# Changing a minibinder against a Lokiarchaeota transcriptional repressor

A lone tryptophan sits in a helix of the target, a transcriptional repressor (possibly just one domain of it) from a Candidatus Lokiarchaeota archaeon. All structures and rankings here were predicted, and none was checked by experiment.

Target: MEIDLLKEKLHKKDKRITPQRMAIYKTLLENKNHPTAEEIHKIVTEQFPNISLATVYQILNMFEEEMSIIKAFTVDHKKHYEINHNFHIHILCPKCENISDVYSDKIEKFWQNLINELKIKPEDQTIKIFEICDDCRKNLKE

Starting binder, 71 residues: HLELTPRREEDGEVTLSVEAGEGGDRELARRVVETALRFAREALGLGDADDRRTKRELFDWMLRAARDDAQ

This is the structural model for those sequences.
């Protein structure tokens, strides 16, 4: 599902769908420990022994700067990478205003199908769910 | 920019609010709500449920899905 989205985004940006690009993106999907480019390269060479670190950087830069489908941050002078989820789910308590960030494949797939049906590509996408939290519910004696 | 806000009201009913674009595209907002309810009826097997029932079922489903995936 997220791989199918990558293929669609590559096609829309007039970019070739190559096995190396798919493998790098899949590595980020499967490794939520925010790997560096060197760590991604090590993993991807299991499938593509001749891929250069320079090629990995080029693909990561394309994903980040041209397509915005990943994002990077710096720790100890090294860039780390993660999937850029332009789609966000927040659960917000209307009493104490506590906000929880949530990730859900089921909700994202539902939302993605909806967006595709409407034929729109919003830049920022959010589902904000108002639900009273357990602590506030106890205080209301509900 | 597109934001869907499911909210449980004090009377237990659910509202679905949509903010679409900076100018408030009311037609797109209506289409988002209508499509969400249609997809919810299909996905949850609600048949001919009215909008109020469907909104409550979708809201409850989203909370369950969020808890399941948080593990």

That tryptophan, Trp111, lay against the binder's Leu2 and Leu4. The binder's first strand paired with the target strand running from Asp124 to Phe130. Its first helix followed target Leu114, Glu117 and Leu118, while its second covered Ile107, Phe110 and Ile129. The best design at each point served as parent for the next.

## 1. F39N/A66T

With F39N/A66T, the design ranked level with the parent. In the binder's first helix, Phe39 had covered target Phe110, Asn113, Leu114 and Glu117. The smaller Asn39 kept Phe110 and hydrogen-bonded to Glu117, while Thr66 in the second helix reached target Ile91 and Val102. These gains may have offset the lost ring. The parent stayed.

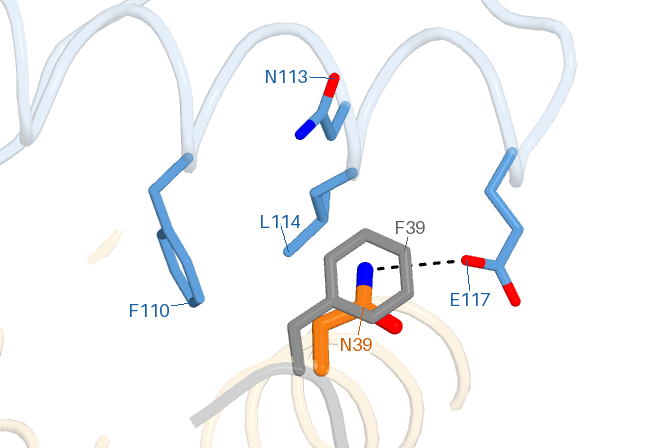
F39N beside target Phe110, Asn113, Leu114 and Glu117, with the old side chain gray, the new one orange and target residues blue. Only one of the repeated predictions is pictured each time, with dashes for its possible hydrogen bonds; the description keeps to bonds found in a majority of the models.

## 2. P6V/D68E

P6V/D68E left predicted affinity about the same and was not kept. Unlike proline, valine has a backbone NH, and binder Val6 added strand pairing with target Lys128. However, it gave up proline's packing against Ile127 and Ile129. Binder Glu68 preserved aspartate's salt bridge to target Lys106.

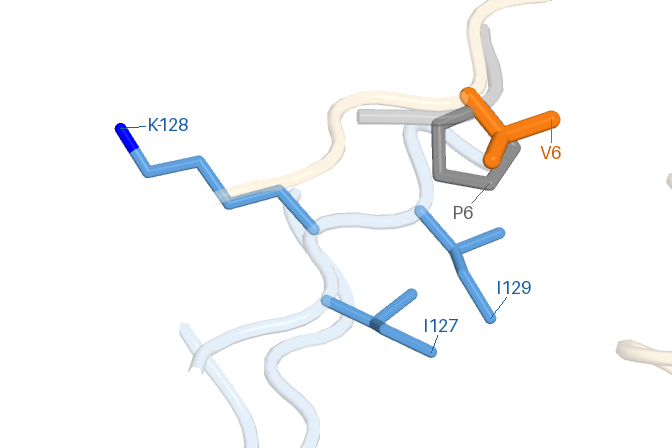
P6V with target Ile127, Lys128 and Ile129.

## 3. L2E/L63K

The modelled interface deteriorated with L2E/L63K, and the parent was retained. Binder Leu2 had rested on target Trp111 and Pro122 and paired with Asp124 and Thr126; Glu2 held no stable contact. The pose shifted, and binder Leu4 also left Trp111. Lys63 in the second helix still touched target Glu131 and added Ile129. A charge on the nonpolar patch around Trp111 is the likelier cause, though neither change was isolated.

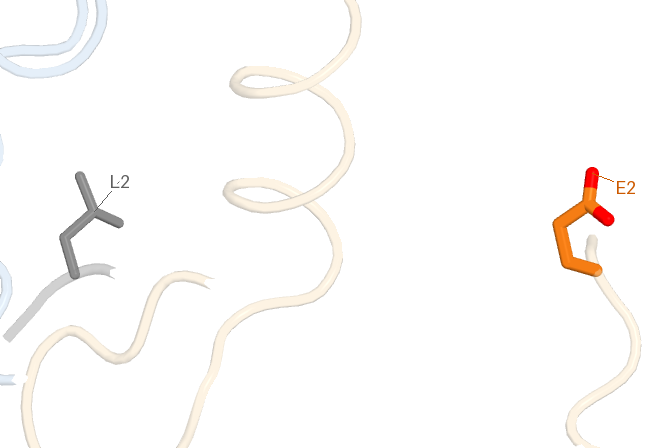
L2E, with the old binder laid onto the new pose and no target residue near enough to draw.

## 4. P6L/F39R

P6L/F39R ranked higher and became the parent. Binder Arg39 still lay across target Phe110, Asn113 and Leu114, and now formed a salt bridge with Glu117. Arginine suits such a border, with a hydrocarbon stem for packing and a charged tip for the acid. Binder Leu6 added backbone pairing with target Lys128, as valine had, and Leu63 reached Ile129. The credit could not be divided between the changes.

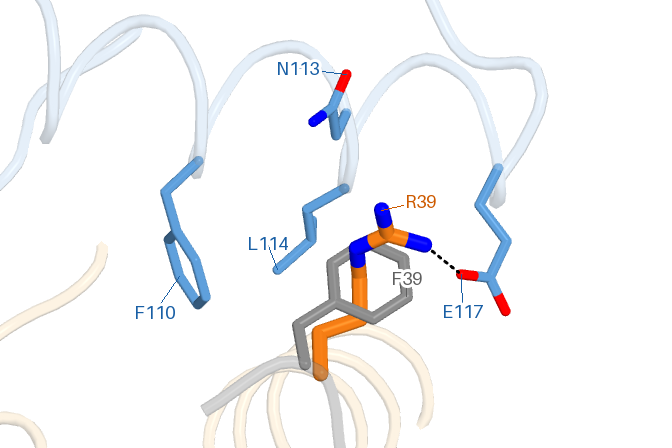
F39R with target Phe110, Asn113, Leu114 and Glu117.

## 5. L6M/A65H

No real change in rank followed L6M/A65H, so it was set aside. Binder Met6 made leucine's backbone bonds to target Lys128 and Phe130, which need no particular side chain. His65 sat against target Lys106 and Ile107 as alanine had, suggesting spare room on this side of the second helix.

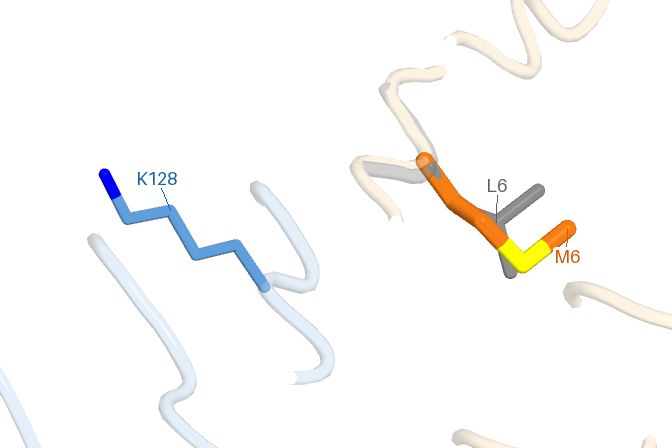
L6M next to target Lys128.

## 6. E3N/L6M

E3N/L6M was predicted to bind about as tightly as the parent, which remained. Binder Asn3 traded glutamate's salt bridge with target Lys128 for a hydrogen bond to Thr126, and Met6 again preserved the strand pairing. The charge pair appeared replaceable.

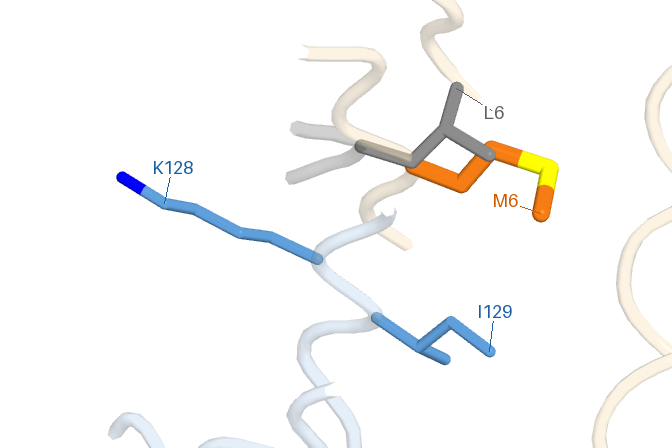
L6M with target Lys128 and Ile129.

## 7. L58R/L63E

L58R/L63E ranked far lower and was discarded. Binder Leu58 had touched target Phe110, and Leu63 had touched Ile129 and Glu131. No reliable pose emerged, so the new contacts could not be read. Plausibly, the charges suited the nonpolar surface poorly, Glu63 repelled Glu131, or the binder's own fold suffered.

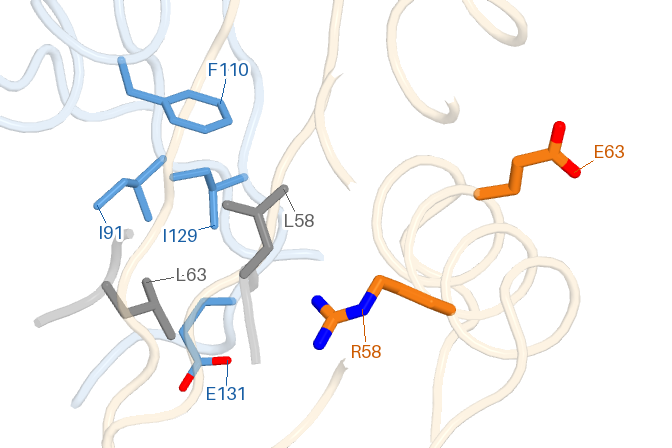
L58R/L63E laid onto the parent's pose, with target Ile91, Phe110, Ile129 and Glu131.

## 8. F59H/D69E

The modelled interface held steady with F59H/D69E, and the parent stood. In the second helix, Phe59 had leaned on target Ile129 and Phe130; His59 hydrogen-bonded to the Phe130 backbone and touched Glu131. Binder Glu69 kept hydrogen bonds to the target's Ser104–Asp105 stretch but brought its charge close to Asp105. That repulsion may have cancelled a gain.

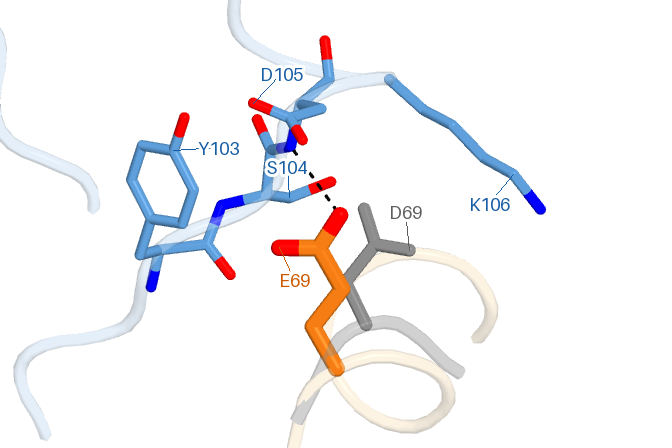
D69E with target Tyr103, Ser104, Asp105 and Lys106.

## 9. E3S/A65N

Predicted affinity was essentially unchanged for E3S/A65N, which was not carried forward. Binder Ser3 kept glutamate's contact with target Thr126 but lost Lys128, again making the salt bridge look dispensable. Asn65 took alanine's place against target Lys106 and Ile107. Binder Met62 and Leu63 slipped off Ile129 without evident cost.

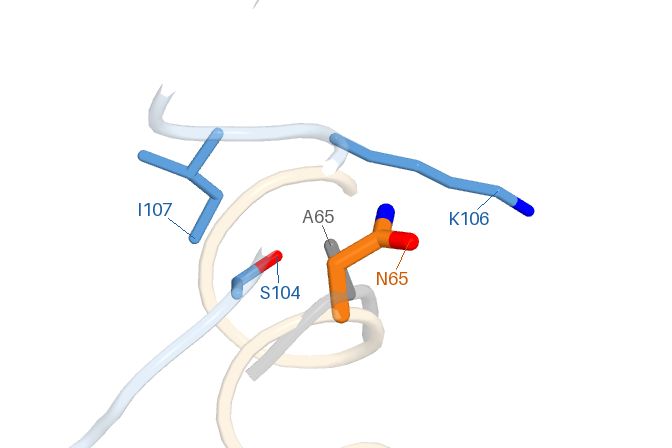
A65N with target Ser104, Lys106 and Ile107.

## 10. R31K/R39M

R31K/R39M ranked alongside the parent and did not replace it. In the first helix, Lys31 only grazed target Leu118, where arginine had packed. Met39 lost the Glu117 salt bridge but still covered Phe110, Asn113 and Leu114. That bridge was therefore apparently not essential, although a new one between binder Arg8 and target Glu131 may have compensated.

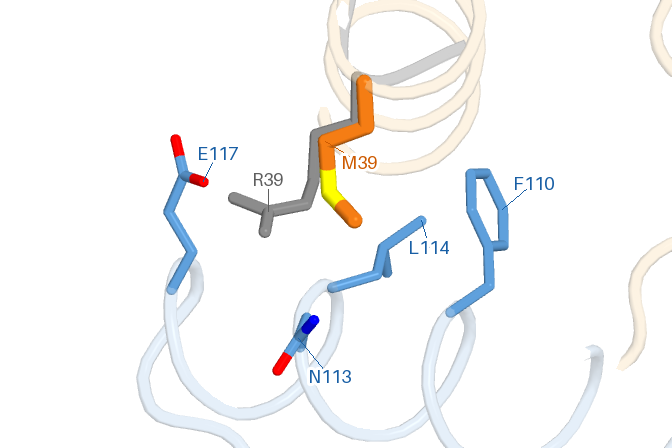
R39M with target Phe110, Asn113, Leu114 and Glu117.

## 11. L58F/D69E

For L58F/D69E the rank hardly moved, and the parent was kept. Binder Phe58 took over leucine's nonpolar contact with target Phe110, while Met62 lost its own contact with that ring. Glu69 this time lacked aspartate's hydrogen bonds to target Ser104 and Asp105, hinting that they contributed little.

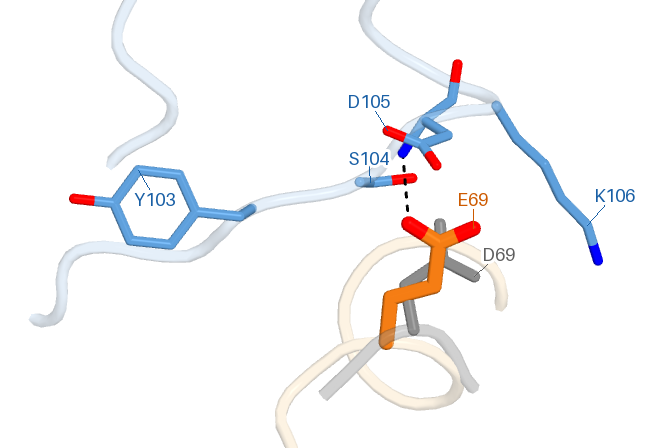
D69E beside target Tyr103, Ser104, Asp105 and Lys106.

## 12. L28F/M62Q

L28F/M62Q was predicted to bind more weakly and was dropped. Binder Phe28 met target Ile120 just as leucine had. Met62 had spanned target Ile107, Phe110, Ile127 and Ile129, but Gln62 kept only Ile107 and Ile129. A polar amide probably filled this hydrophobic hollow less well, though a cost from the bulkier Phe28 could not be excluded.

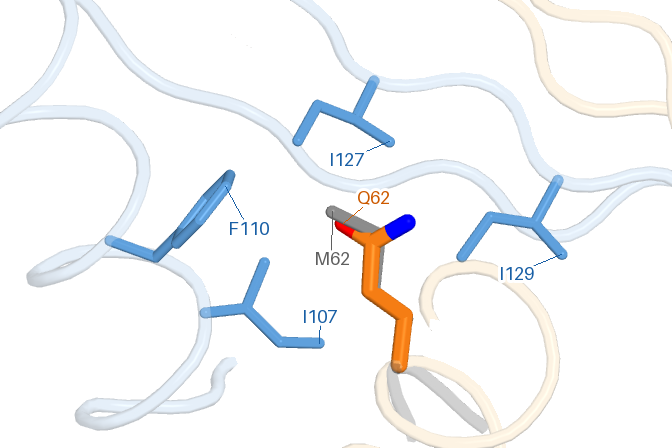
M62Q with target Ile107, Phe110, Ile127 and Ile129.

## 13. H1G/F59H

The modelled interface improved with H1G/F59H, making it the new parent. Binder Gly1, like histidine, merely brushed target Asp124. His59 kept phenylalanine's contact with target Ile129, added Glu131 and hydrogen-bonded to the Phe130 backbone. Binder Arg8 extended the strand pairing at Phe130 and formed a salt bridge with Glu131. A polar ring seems suited to this strand edge, but F59H had brought no gain alongside D69E, so the accompanying change evidently mattered.

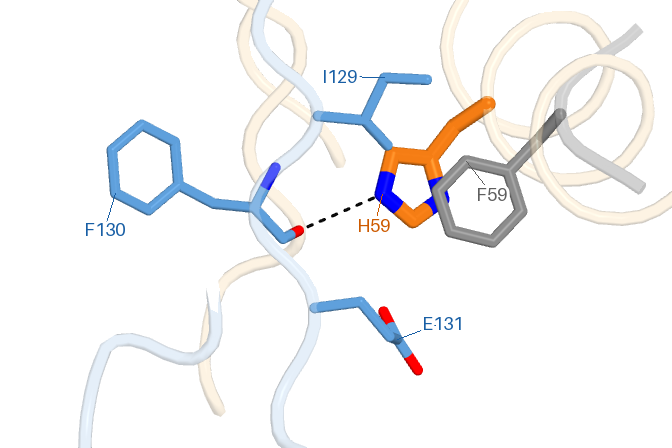
F59H with target Ile129, Phe130 and Glu131.

## 14. G1Y/A40G

Predicted affinity was lower with G1Y/A40G, and the parent stayed. Binder Tyr1 gained packing against target Asp124, but Gly40 lost most of alanine's contact with Phe110, and binder Arg8 lost its backbone pairing with Phe130. Glycine may also have loosened the first helix. Either change could have been responsible.

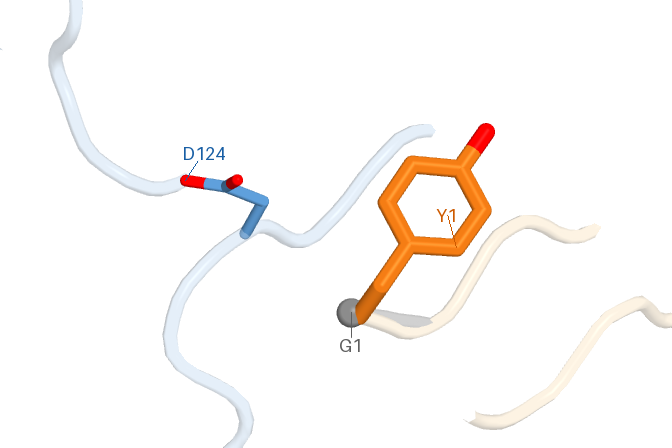
G1Y next to target Asp124.

## 15. L2Q/L4Q

L2Q/L4Q ranked far below the parent and was not kept. Binder Gln2 lost leucine's packing on target Trp111 and Pro122, along with its backbone bonds to Asp124 and Thr126. Gln4 still touched Trp111 and stayed paired with the target strand. As in design 3, a polar residue at position 2 came loose, suggesting that nonpolar packing secures this end of the strand.

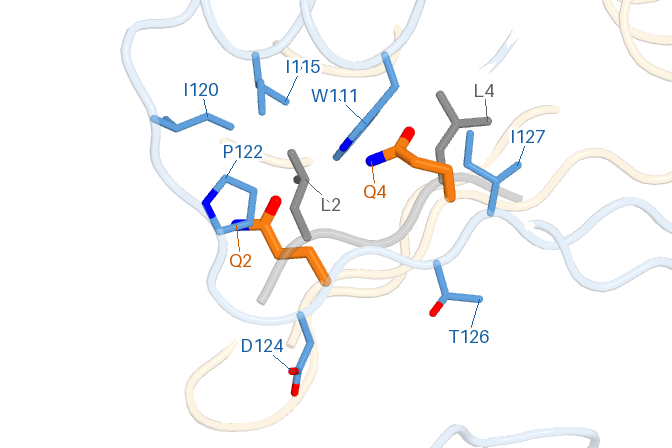
L2Q/L4Q with target Trp111, Ile115, Ile120, Pro122, Asp124, Thr126 and Ile127.

## 16. E3T/D69R

E3T/D69R made no appreciable difference to the rank, leaving the parent in place. Binder Thr3 lay against target Thr126 and Lys128 without glutamate's salt bridge. Arg69 lost aspartate's bonds to target Ser104 and Asp105 and found no lasting partner. Both sets of polar contacts again seemed optional.

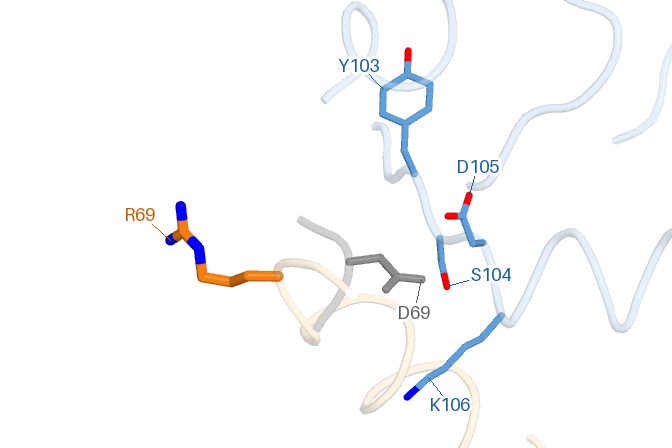
D69R with target Tyr103, Ser104, Asp105 and Lys106.

## The best design

Design 13 was best overall, carrying H1G/P6L/F39R/F59H. It ranked higher than the starting binder, and its interface was predicted with confidence.

Final sequence: GLELTLRREEDGEVTLSVEAGEGGDRELARRVVETALRRAREALGLGDADDRRTKRELHDWMLRAARDDAQ

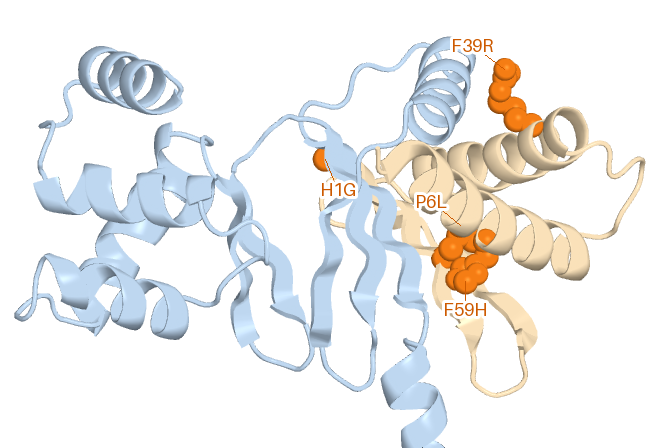
The final complex, with the target pale blue, the binder pale orange and side chains differing from the start as orange spheres.

## What the target wants

The predictions favor a binder strand paired along target Asp124 to Phe130, backed by hydrophobic side chains. They favor leucines at binder positions 2 and 4 against Trp111, methionine at 62 among Ile107, Phe110, Ile127 and Ile129, and nonpolar residues at 58 and 63. Every design that put polar or charged residues at these positions ranked lower, although changes always came in pairs and individual blame remains an inference.

At the margins, the best model had a backbone NH at binder position 6, an arginine at 39 crossing Phe110 and Leu114 to reach Glu117, and a histidine at 59 bonding to the Phe130 backbone. Methionine also served at 6 and 39. Positions 3, 65 and 69 accepted varied side chains, and their contacts offered little to optimize.

The predictions argue chiefly against polar replacements in the hydrophobic center and, less certainly, against combining a bulky residue at position 1 with glycine at 40.